A binder for the chaperone NapD from Sutterella faces a site of mixed chemistry. Nonpolar side chains on a β-sheet and a neighbouring helix need covering, backbone groups along a strand need hydrogen-bond partners, and charged residues lie among them. The candidate is an 87-residue minibinder.

Target sequence: MNYSAILVIALPGRLQDVITAINRIEGVEAHISDPDSDRLICTIEAPTTDDEVRLFHRVAELDGVNDVSLIEHRLDLA

Starting binder sequence: QNNSPFYSLSVEEIDEEGGIVYGRYYDEYSGEYYDAEFNIKTDTLKLSEDFSEDILEVIERRMKVLASLGPDLLSQYVELMKKILNR

Predicted structure:
Amino acid sequence: MNYSAILVIALPGRLQDVITAINRIEGVEAHISDPDSDRLICTIEAPTTDDEVRLFHRVAELDGVNDVSLIEHRLDLA
Amino acid sequence: QNNSPFYSLSVEEIDEEGGIVYGRYYDEYSGEYYDAEFNIKTDTLKLSEDFSEDILEVIERRMKVLASLGPDLLSQYVELMKKILNR
């Protein structure tokens, strides 16, 4: 099981909608939010790097998301 | 930056007071982990091995994202890492 940490920046006024949408995605979880800066730290957990890349792009394409950046990536978190 | 390739760089420890991030880069060729240090205060990267410029740019970019969090979010990220990684 691989693990990624990502920084998500929402459009103004959209942070809560983004959090809700992210938490409905299997393998993605919102953990830390900063409403003052519209920032959110999430984890992606998936069996392969290809799956992580797909989930990363799915988050980036969500309505209300301005930007997504990768903080770290770990292979085979057992 | 949304389409950046996934390189295996993990954050192992953060010295918040010193402003240093300790991480590891996984080299697919050797199958080994190499140490990486990023000083948030001086914006400098130190690796235990010389890598291509493309790899160095990716590593530095990810360290700068972490540095951009600021002290409050960085502290929360450290606690998250402890919870998830059981450290």

All structures and effects described here are computed predictions, assessed at the interface, and none has been measured. Each mutant is made from the best design so far, and its substitutions are dropped unless it improves on that design.

## Val11 to Gly

Binder Val11, in the first strand, lies against target Glu72 and hydrogen-bonds through its backbone to Glu72 and Arg74. With Gly here, predicted affinity decreases. The position loses steady contact, and binder Phe6 and Ser8 also give up interactions. Glycine's flexibility probably loosens the strand that presents these backbone groups.

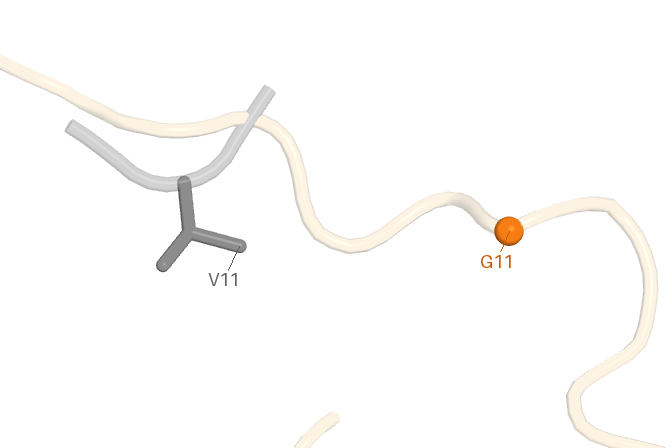
Val11 to Gly, with the old binder overlaid on the new pose, the old side chain gray, the new residue orange and no target residue (blue in other close-ups) near enough to draw. Here and below, any dashes link polar atoms that lie close in one sampled model; the discussion ignores those that don't recur across predictions.

## Glu12 to Trp, Ser68 to Gly

Binder Glu12 forms a salt bridge with target Arg74, and the backbone of Ser68, in the first helix, bonds to target Arg39. The mutant is predicted to bind more weakly. Gly68 keeps its bond, but Trp12 finds no stable partner, and binder Phe6 and Ser8 lose some packing. Either an unaccommodated indole or a helix weakened by glycine could be responsible.

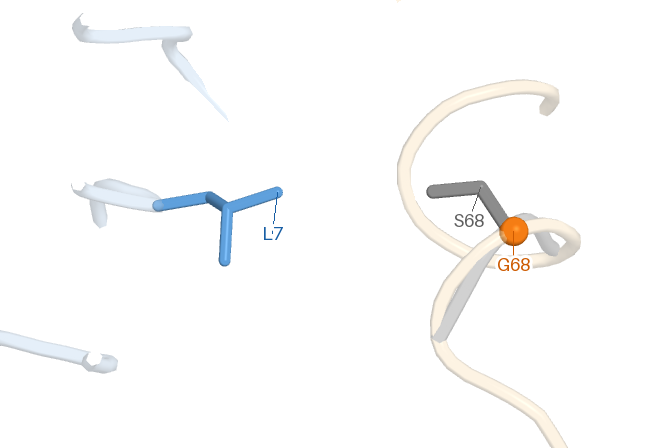
Ser68 to Gly, with target Leu7.

## Pro5 to Asp, Phe6 to Trp

Both positions lie in the binder's N-terminal loop. Pro5 has no steady contact, while Phe6 rests against target Glu52, Val53, Phe56, Leu70 and His73. Predicted affinity increases, and this mutant becomes the best design so far.

Trp6 keeps those partners, reaches target Ser4 and Thr49, and adds a backbone hydrogen bond to His73. Asp5 only grazes target Leu70. The larger ring plausibly fills the space between helix and sheet more completely, although the substitutions are not tested apart.

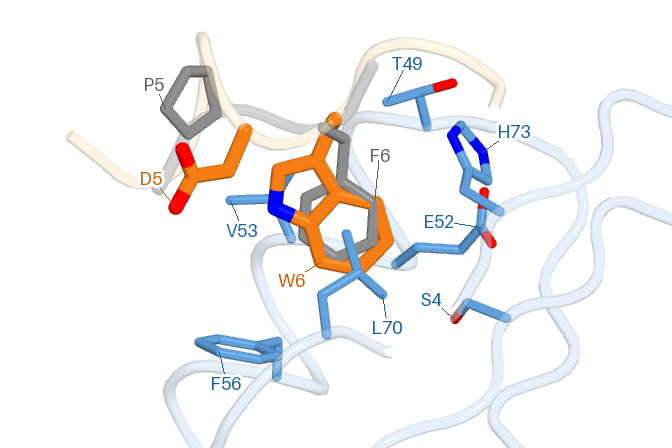
Phe6 to Trp and Pro5 to Asp, with target Ser4, Thr49, Glu52, Val53, Phe56, Leu70 and His73.

## Ser10 to Gly, Val65 to Ala

Binder Ser10 touches target Arg74, and Val65, in the first helix, meets target Leu7 and Ser69. The modelled interaction gets weaker. Gly10 only brushes Glu72 and Arg74, and Ala65 scarcely reaches Leu7. Trimming both side chains probably sacrifices close packing, and glycine may also slacken the strand.

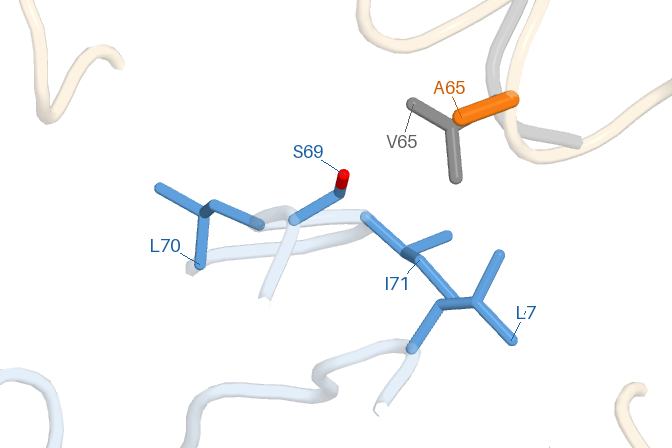
Val65 to Ala, with target Leu7, Ser69, Leu70 and Ile71.

## Glu12 to Asp, Tyr77 to Phe, Leu80 to Phe

Binder Glu12 pairs with target Arg74. In the second helix, Tyr77 covers target Ala5, Ile41 and Ile71 and hydrogen-bonds to Glu72, while Leu80 meets target His31 and Ile32. Predicted affinity decreases sharply.

Phe77 keeps the packing but lacks the bonding hydroxyl, Phe80 trades Ile32 for Thr43, and Asp12 loses the salt bridge. Binder Arg24 also comes near the like-charged Arg74. Lost polar pairing and altered helix packing may both contribute.

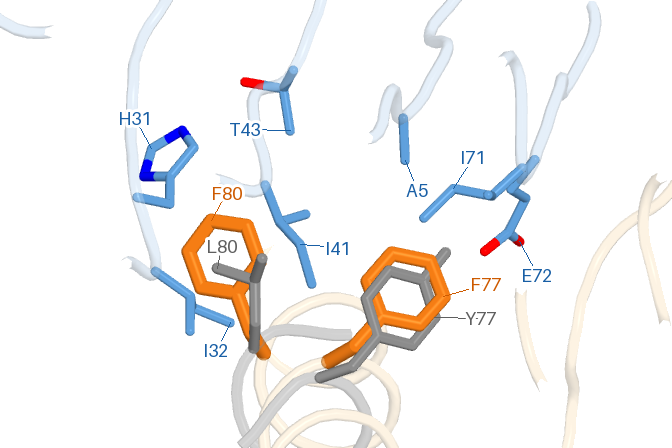
Tyr77 to Phe and Leu80 to Phe, with target Ala5, His31, Ile32, Ile41, Thr43, Ile71 and Glu72.

## Leu9 to Ile

Binder Leu9 joins target His73 through a backbone-to-backbone hydrogen bond. The change to Ile is expected to enhance affinity, and it is carried forward. That bond persists, and binder Asn3 gains a hydrogen bond to target Asp50. Ile9 itself adds no contact, so the benefit may be indirect: β-branched residues favor extended backbone and could steady this strand.

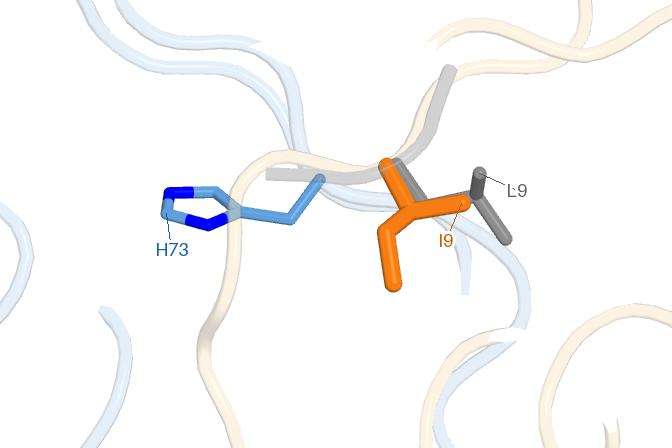
Leu9 to Ile, with target His73.

## Tyr33 to Phe, Val65 to Ile, Tyr77 to Lys

Binder Tyr33 skims target Leu77, Val65 meets Leu7 and Ser69, and Tyr77 covers Ala5, Ile41 and Ile71 while bonding to Glu72. This mutant is predicted to bind far more weakly. Its position on the target is too uncertain for contacts to be read. Exchanging an aromatic ring for a charged chain over nonpolar surface is a plausible cause, but the other substitutions cannot be excluded.

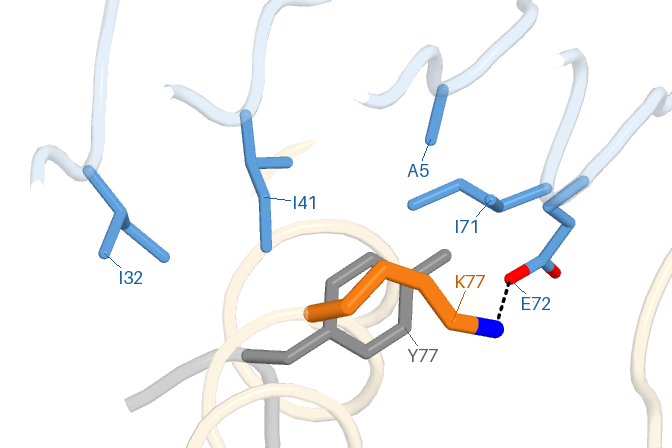
Tyr77 to Lys, with target Ala5, Ile32, Ile41, Ile71 and Glu72.

## Glu12 to Ile, Leu66 to Arg, Leu73 to Ala

Binder Glu12 pairs with target Arg74, Leu66 lies against Ile71, and Leu73 against Asp34. The modelled interaction gets much weaker, and no reliable binding arrangement emerges. Arg66 would bring charge to a nonpolar contact and Ala73 would remove bulk from the second helix, though neither explanation can be checked here.

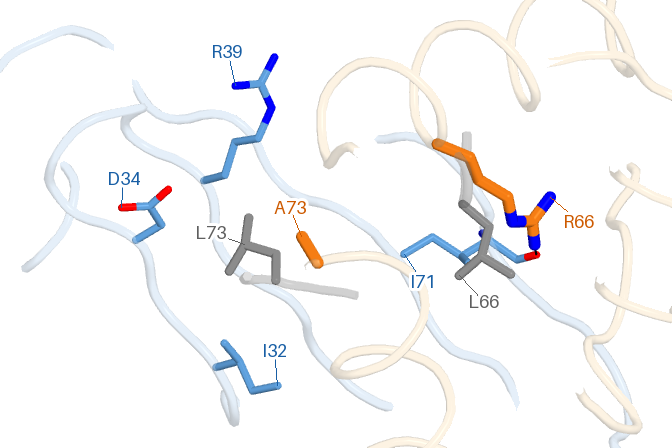
Leu66 to Arg and Leu73 to Ala, with target Ile32, Asp34, Arg39 and Ile71.

## Val11 to Leu, Leu73 to Met

Binder Val11 bonds to target Glu72 and Arg74 and rests on Glu72, while Leu73 touches target Asp34. The pair of substitutions is expected to reduce affinity. Leu11 retains the backbone bonds but loses the packing against Glu72, and Met73 extends to target Arg39 and Ile41 as well. The contacts do not clearly explain the decline, and a wider reach need not mean a better fit.

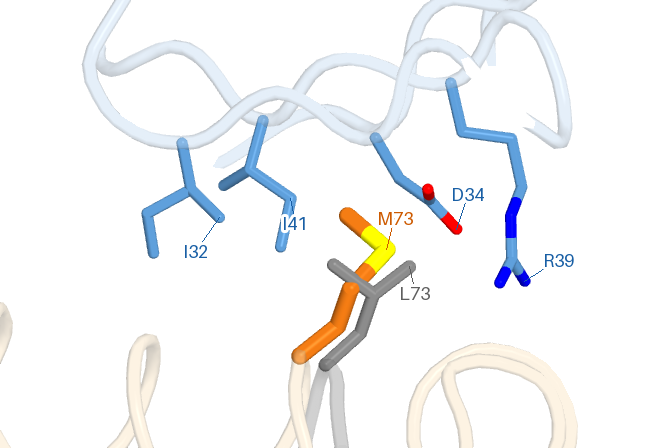
Leu73 to Met, with target Ile32, Asp34, Arg39 and Ile41.

## Gln1 to His, Glu28 to Met, Leu73 to His

Binder Gln1 grazes target His57, Glu28 lies against Leu75, and Leu73 against Asp34. Predicted affinity decreases steeply.

The binder's His1 and Met28 make no lasting contact, while its His73 still meets Asp34. Binder Leu69 loses its hold on target Leu7 and Arg39, and Asn3 its bond to Asp50. A polar ring at position 73 may unsettle the adjacent helix packing, but the losses are too scattered to assign.

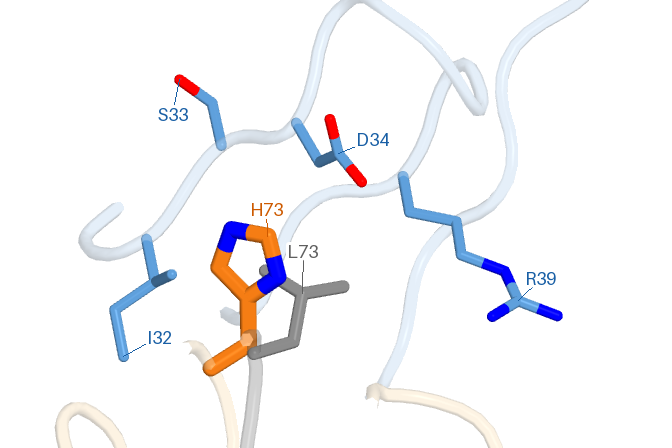
Binder Leu73 to His, with target Ile32, Ser33, Asp34 and Arg39.

## Asn3 to Arg, Ser8 to Pro, Ala36 to Ile

Binder Asn3 hydrogen-bonds to target Asp50. Ser8 bonds to the backbone of target His73 and touches Leu75, while Ala36 has no regular partner. The mutant is predicted to bind more tightly and becomes the best design so far.

Arg3 forms a salt bridge with Asp50 and lies along target Thr49 and Val53. Pro8 rests against His73 and Leu75, and Ile36 makes no steady contact. The hydrogen bonds from binder positions 6 and 8 to His73 disappear. Charge pairing, new packing and a loop stiffened by proline could each offset that loss.

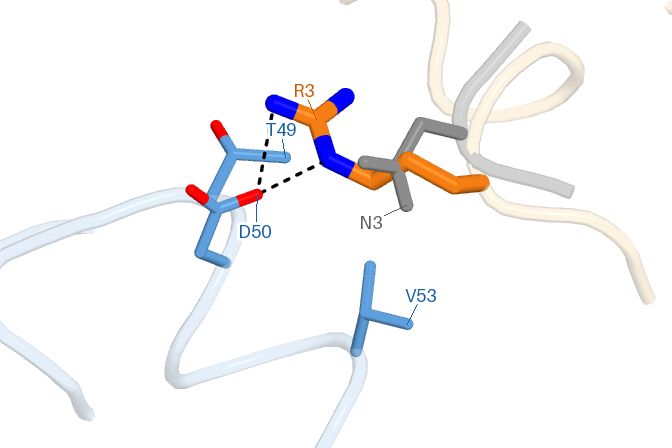
Asn3 to Arg, with target Thr49, Asp50 and Val53.

## Glu12 to Met

Here the salt bridge between binder Glu12 and target Arg74 is tested alone. Predicted affinity is essentially unchanged. Met12 makes only glancing contact with Arg74, so the bridge appears dispensable, perhaps because water competes for both charges. This also cautions against blaming its loss for the earlier declines.

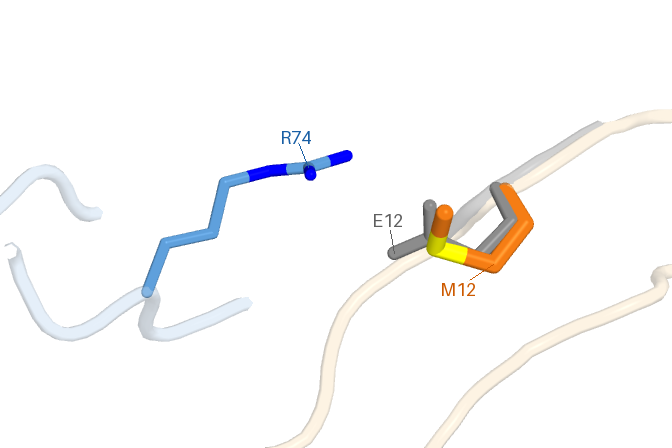
Glu12 to Met, with target Arg74.

## Ile84 to Phe

Binder Ile84, late in the second helix, touches target Tyr3. With Phe, the modelled interaction stays about as strong. The ring keeps Tyr3 and adds target Thr43, while binder Leu85 loses Arg74 and Arg3 loses Val53. There seems to be room for extra bulk here, but no net reward.

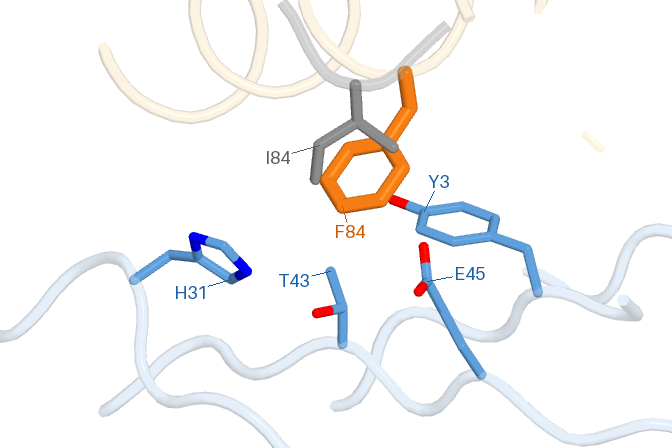
Ile84 to Phe, with target Tyr3, His31, Thr43 and Glu45.

## Val11 to Ile, Glu12 to Gln, Tyr77 to Asp

Binder Val11 and Glu12 engage target Glu72 and Arg74, and Tyr77 spans Ala5, Ile41 and Ile71 with its bond to Glu72. These substitutions are expected to reduce affinity greatly, and the binder cannot be placed with confidence. Asp77 is the likeliest cause, though it is not isolated: it would leave nonpolar surface uncovered and bring negative charge near Glu72.

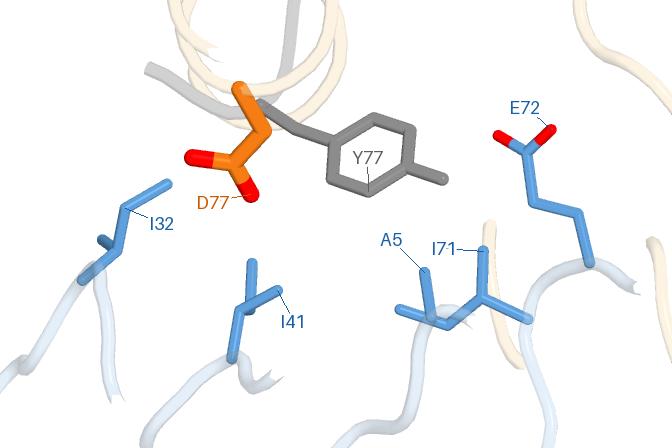
Tyr77 to Asp, laid onto the earlier design's pose, with target Ala5, Ile32, Ile41, Ile71 and Glu72.

## Trp6 to Arg, Val65 to Ile

Binder Trp6 sits among target Ser4, Thr49, Glu52, Val53, Phe56, Leu70 and His73, while Val65 meets Leu7 and Ser69. The mutant is predicted to bind more weakly.

Arg6 gains a salt bridge with Glu52 and hydrogen bonds to Ser4 and His73, but loses Phe56. Ile65 keeps the same partners as Val. Polar bonds may be poor compensation for burying a broad aromatic ring, although the larger Ile65 could share the blame.

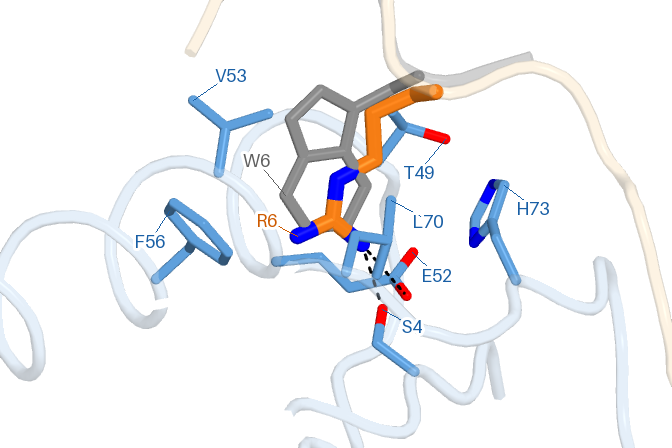
Trp6 to Arg, with target Ser4, Thr49, Glu52, Val53, Phe56, Leu70 and His73.

## Tyr7 to Gln

Binder Tyr7, in the N-terminal loop, only brushes target His73. Substituting Gln leaves predicted affinity about where it was. Gln7 is equally peripheral, suggesting that this side chain contributes little despite lying next to Trp6.

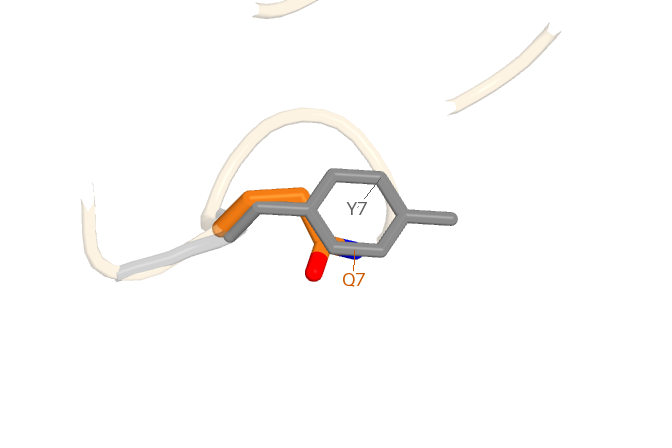
Tyr7 to Gln, with no target residue near enough to draw.

## Glu12 to Asp, Tyr77 to Trp, Leu85 to Ile

Binder Glu12 and Leu85 both meet target Arg74, and Tyr77 covers Ala5, Ile41 and Ile71 while bonding to Glu72. The modelled interaction gets weaker.

Ile85 keeps its contact and Asp12 hardly reaches Arg74. Trp77 touches Ile41, Ile71 and Glu72, but loses Ala5 and the hydrogen bond. As with Phe, an aromatic ring alone may not reproduce tyrosine's fit, though both of those mutants also carry Asp12.

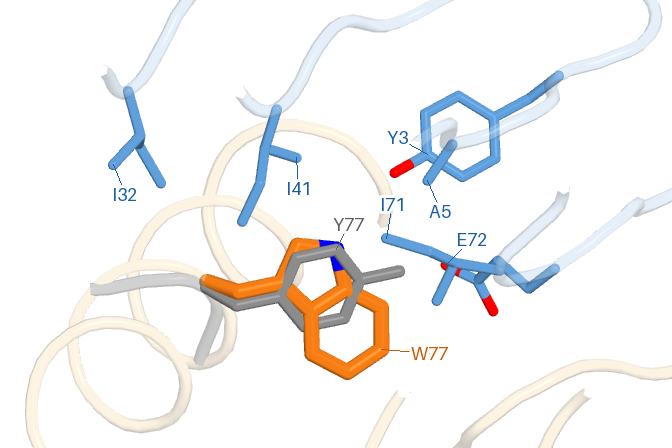
Tyr77 to Trp, with target Tyr3, Ala5, Ile32, Ile41, Ile71 and Glu72.

## Arg3 to His, Ile84 to Val

Binder Arg3 pairs with target Asp50 and lies along Thr49 and Val53, while Ile84 touches target Tyr3. The mutant is predicted to bind about equally well. Val84 keeps Tyr3, but His3 has no steady partner. Unless Val84 compensates, Arg3 matters less than its contacts suggest and may not explain the gain that accompanied it.

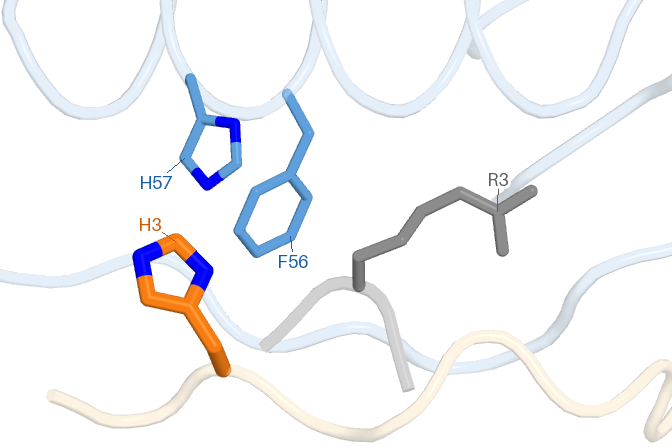
Arg3 to His, with the old binder overlaid on the new pose and target Phe56 and His57 drawn.

## Val11 to Ala

Binder Val11 rests on target Glu72 and makes backbone bonds to Glu72 and Arg74. With Ala, predicted affinity holds roughly steady. The side-chain packing goes, but the backbone bonds survive, as they did not with Gly. Binder Leu73 also picks up target Ile41, and Tyr77 packs against Glu72. Position 11 seems to serve chiefly by holding its backbone in place.

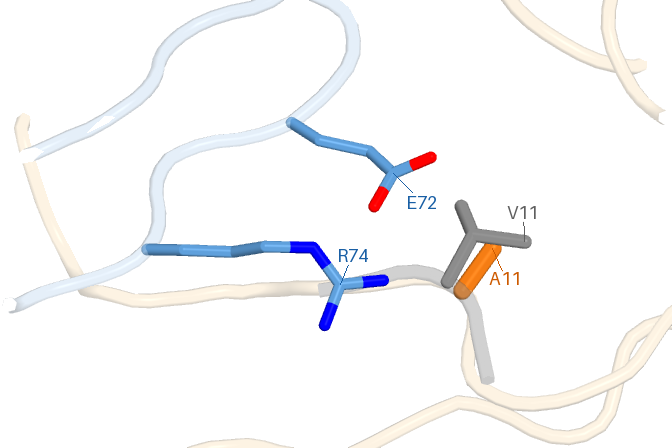
Val11 to Ala, with target Glu72 and Arg74.

## What the predictions favor

The best design overall carries Asn3 to Arg, Pro5 to Asp, Phe6 to Trp, Ser8 to Pro, Leu9 to Ile and Ala36 to Ile. It is predicted to bind far more tightly than the starting design, with a confidently modelled interface.

Final binder sequence: QNRSDWYPISVEEIDEEGGIVYGRYYDEYSGEYYDIEFNIKTDTLKLSEDFSEDILEVIERRMKVLASLGPDLLSQYVELMKKILNR

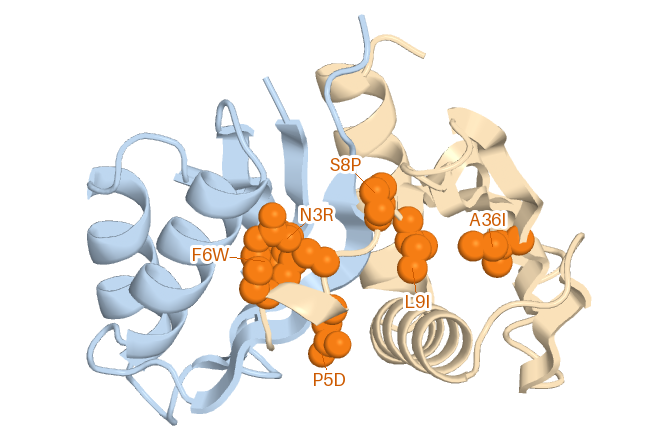
The final complex, with the target pale blue, the binder pale orange and the side chains that differ from the start as orange spheres.

The predictions favor a large aromatic residue at binder position 6, with Trp filling the space around target Val53, Phe56 and Leu70. Beside it, they favor a firm strand bonded to target Glu72, His73 and Arg74, with Ile at position 9 and Val or Ala at 11, approached through a loop with Pro8.

Across the target's sheet, they favor Tyr77, which both covers Ala5, Ile41 and Ile71 and bonds to Glu72. Around it, the aliphatic Val65, Leu66, Leu69, Leu73 and Leu80 supply the packing. The evidence for these helix positions is less direct, since they are changed only in combination or, for Leu69, not at all.

Binder positions 7, 12 and 84, and probably 3, allow more freedom, and the salt bridges to target Arg74 and Asp50 appear optional. The changes to avoid are glycine in the pairing strand, charged residues at binder positions 6, 66 and 77, and loss of tyrosine's combined ring and hydroxyl at 77.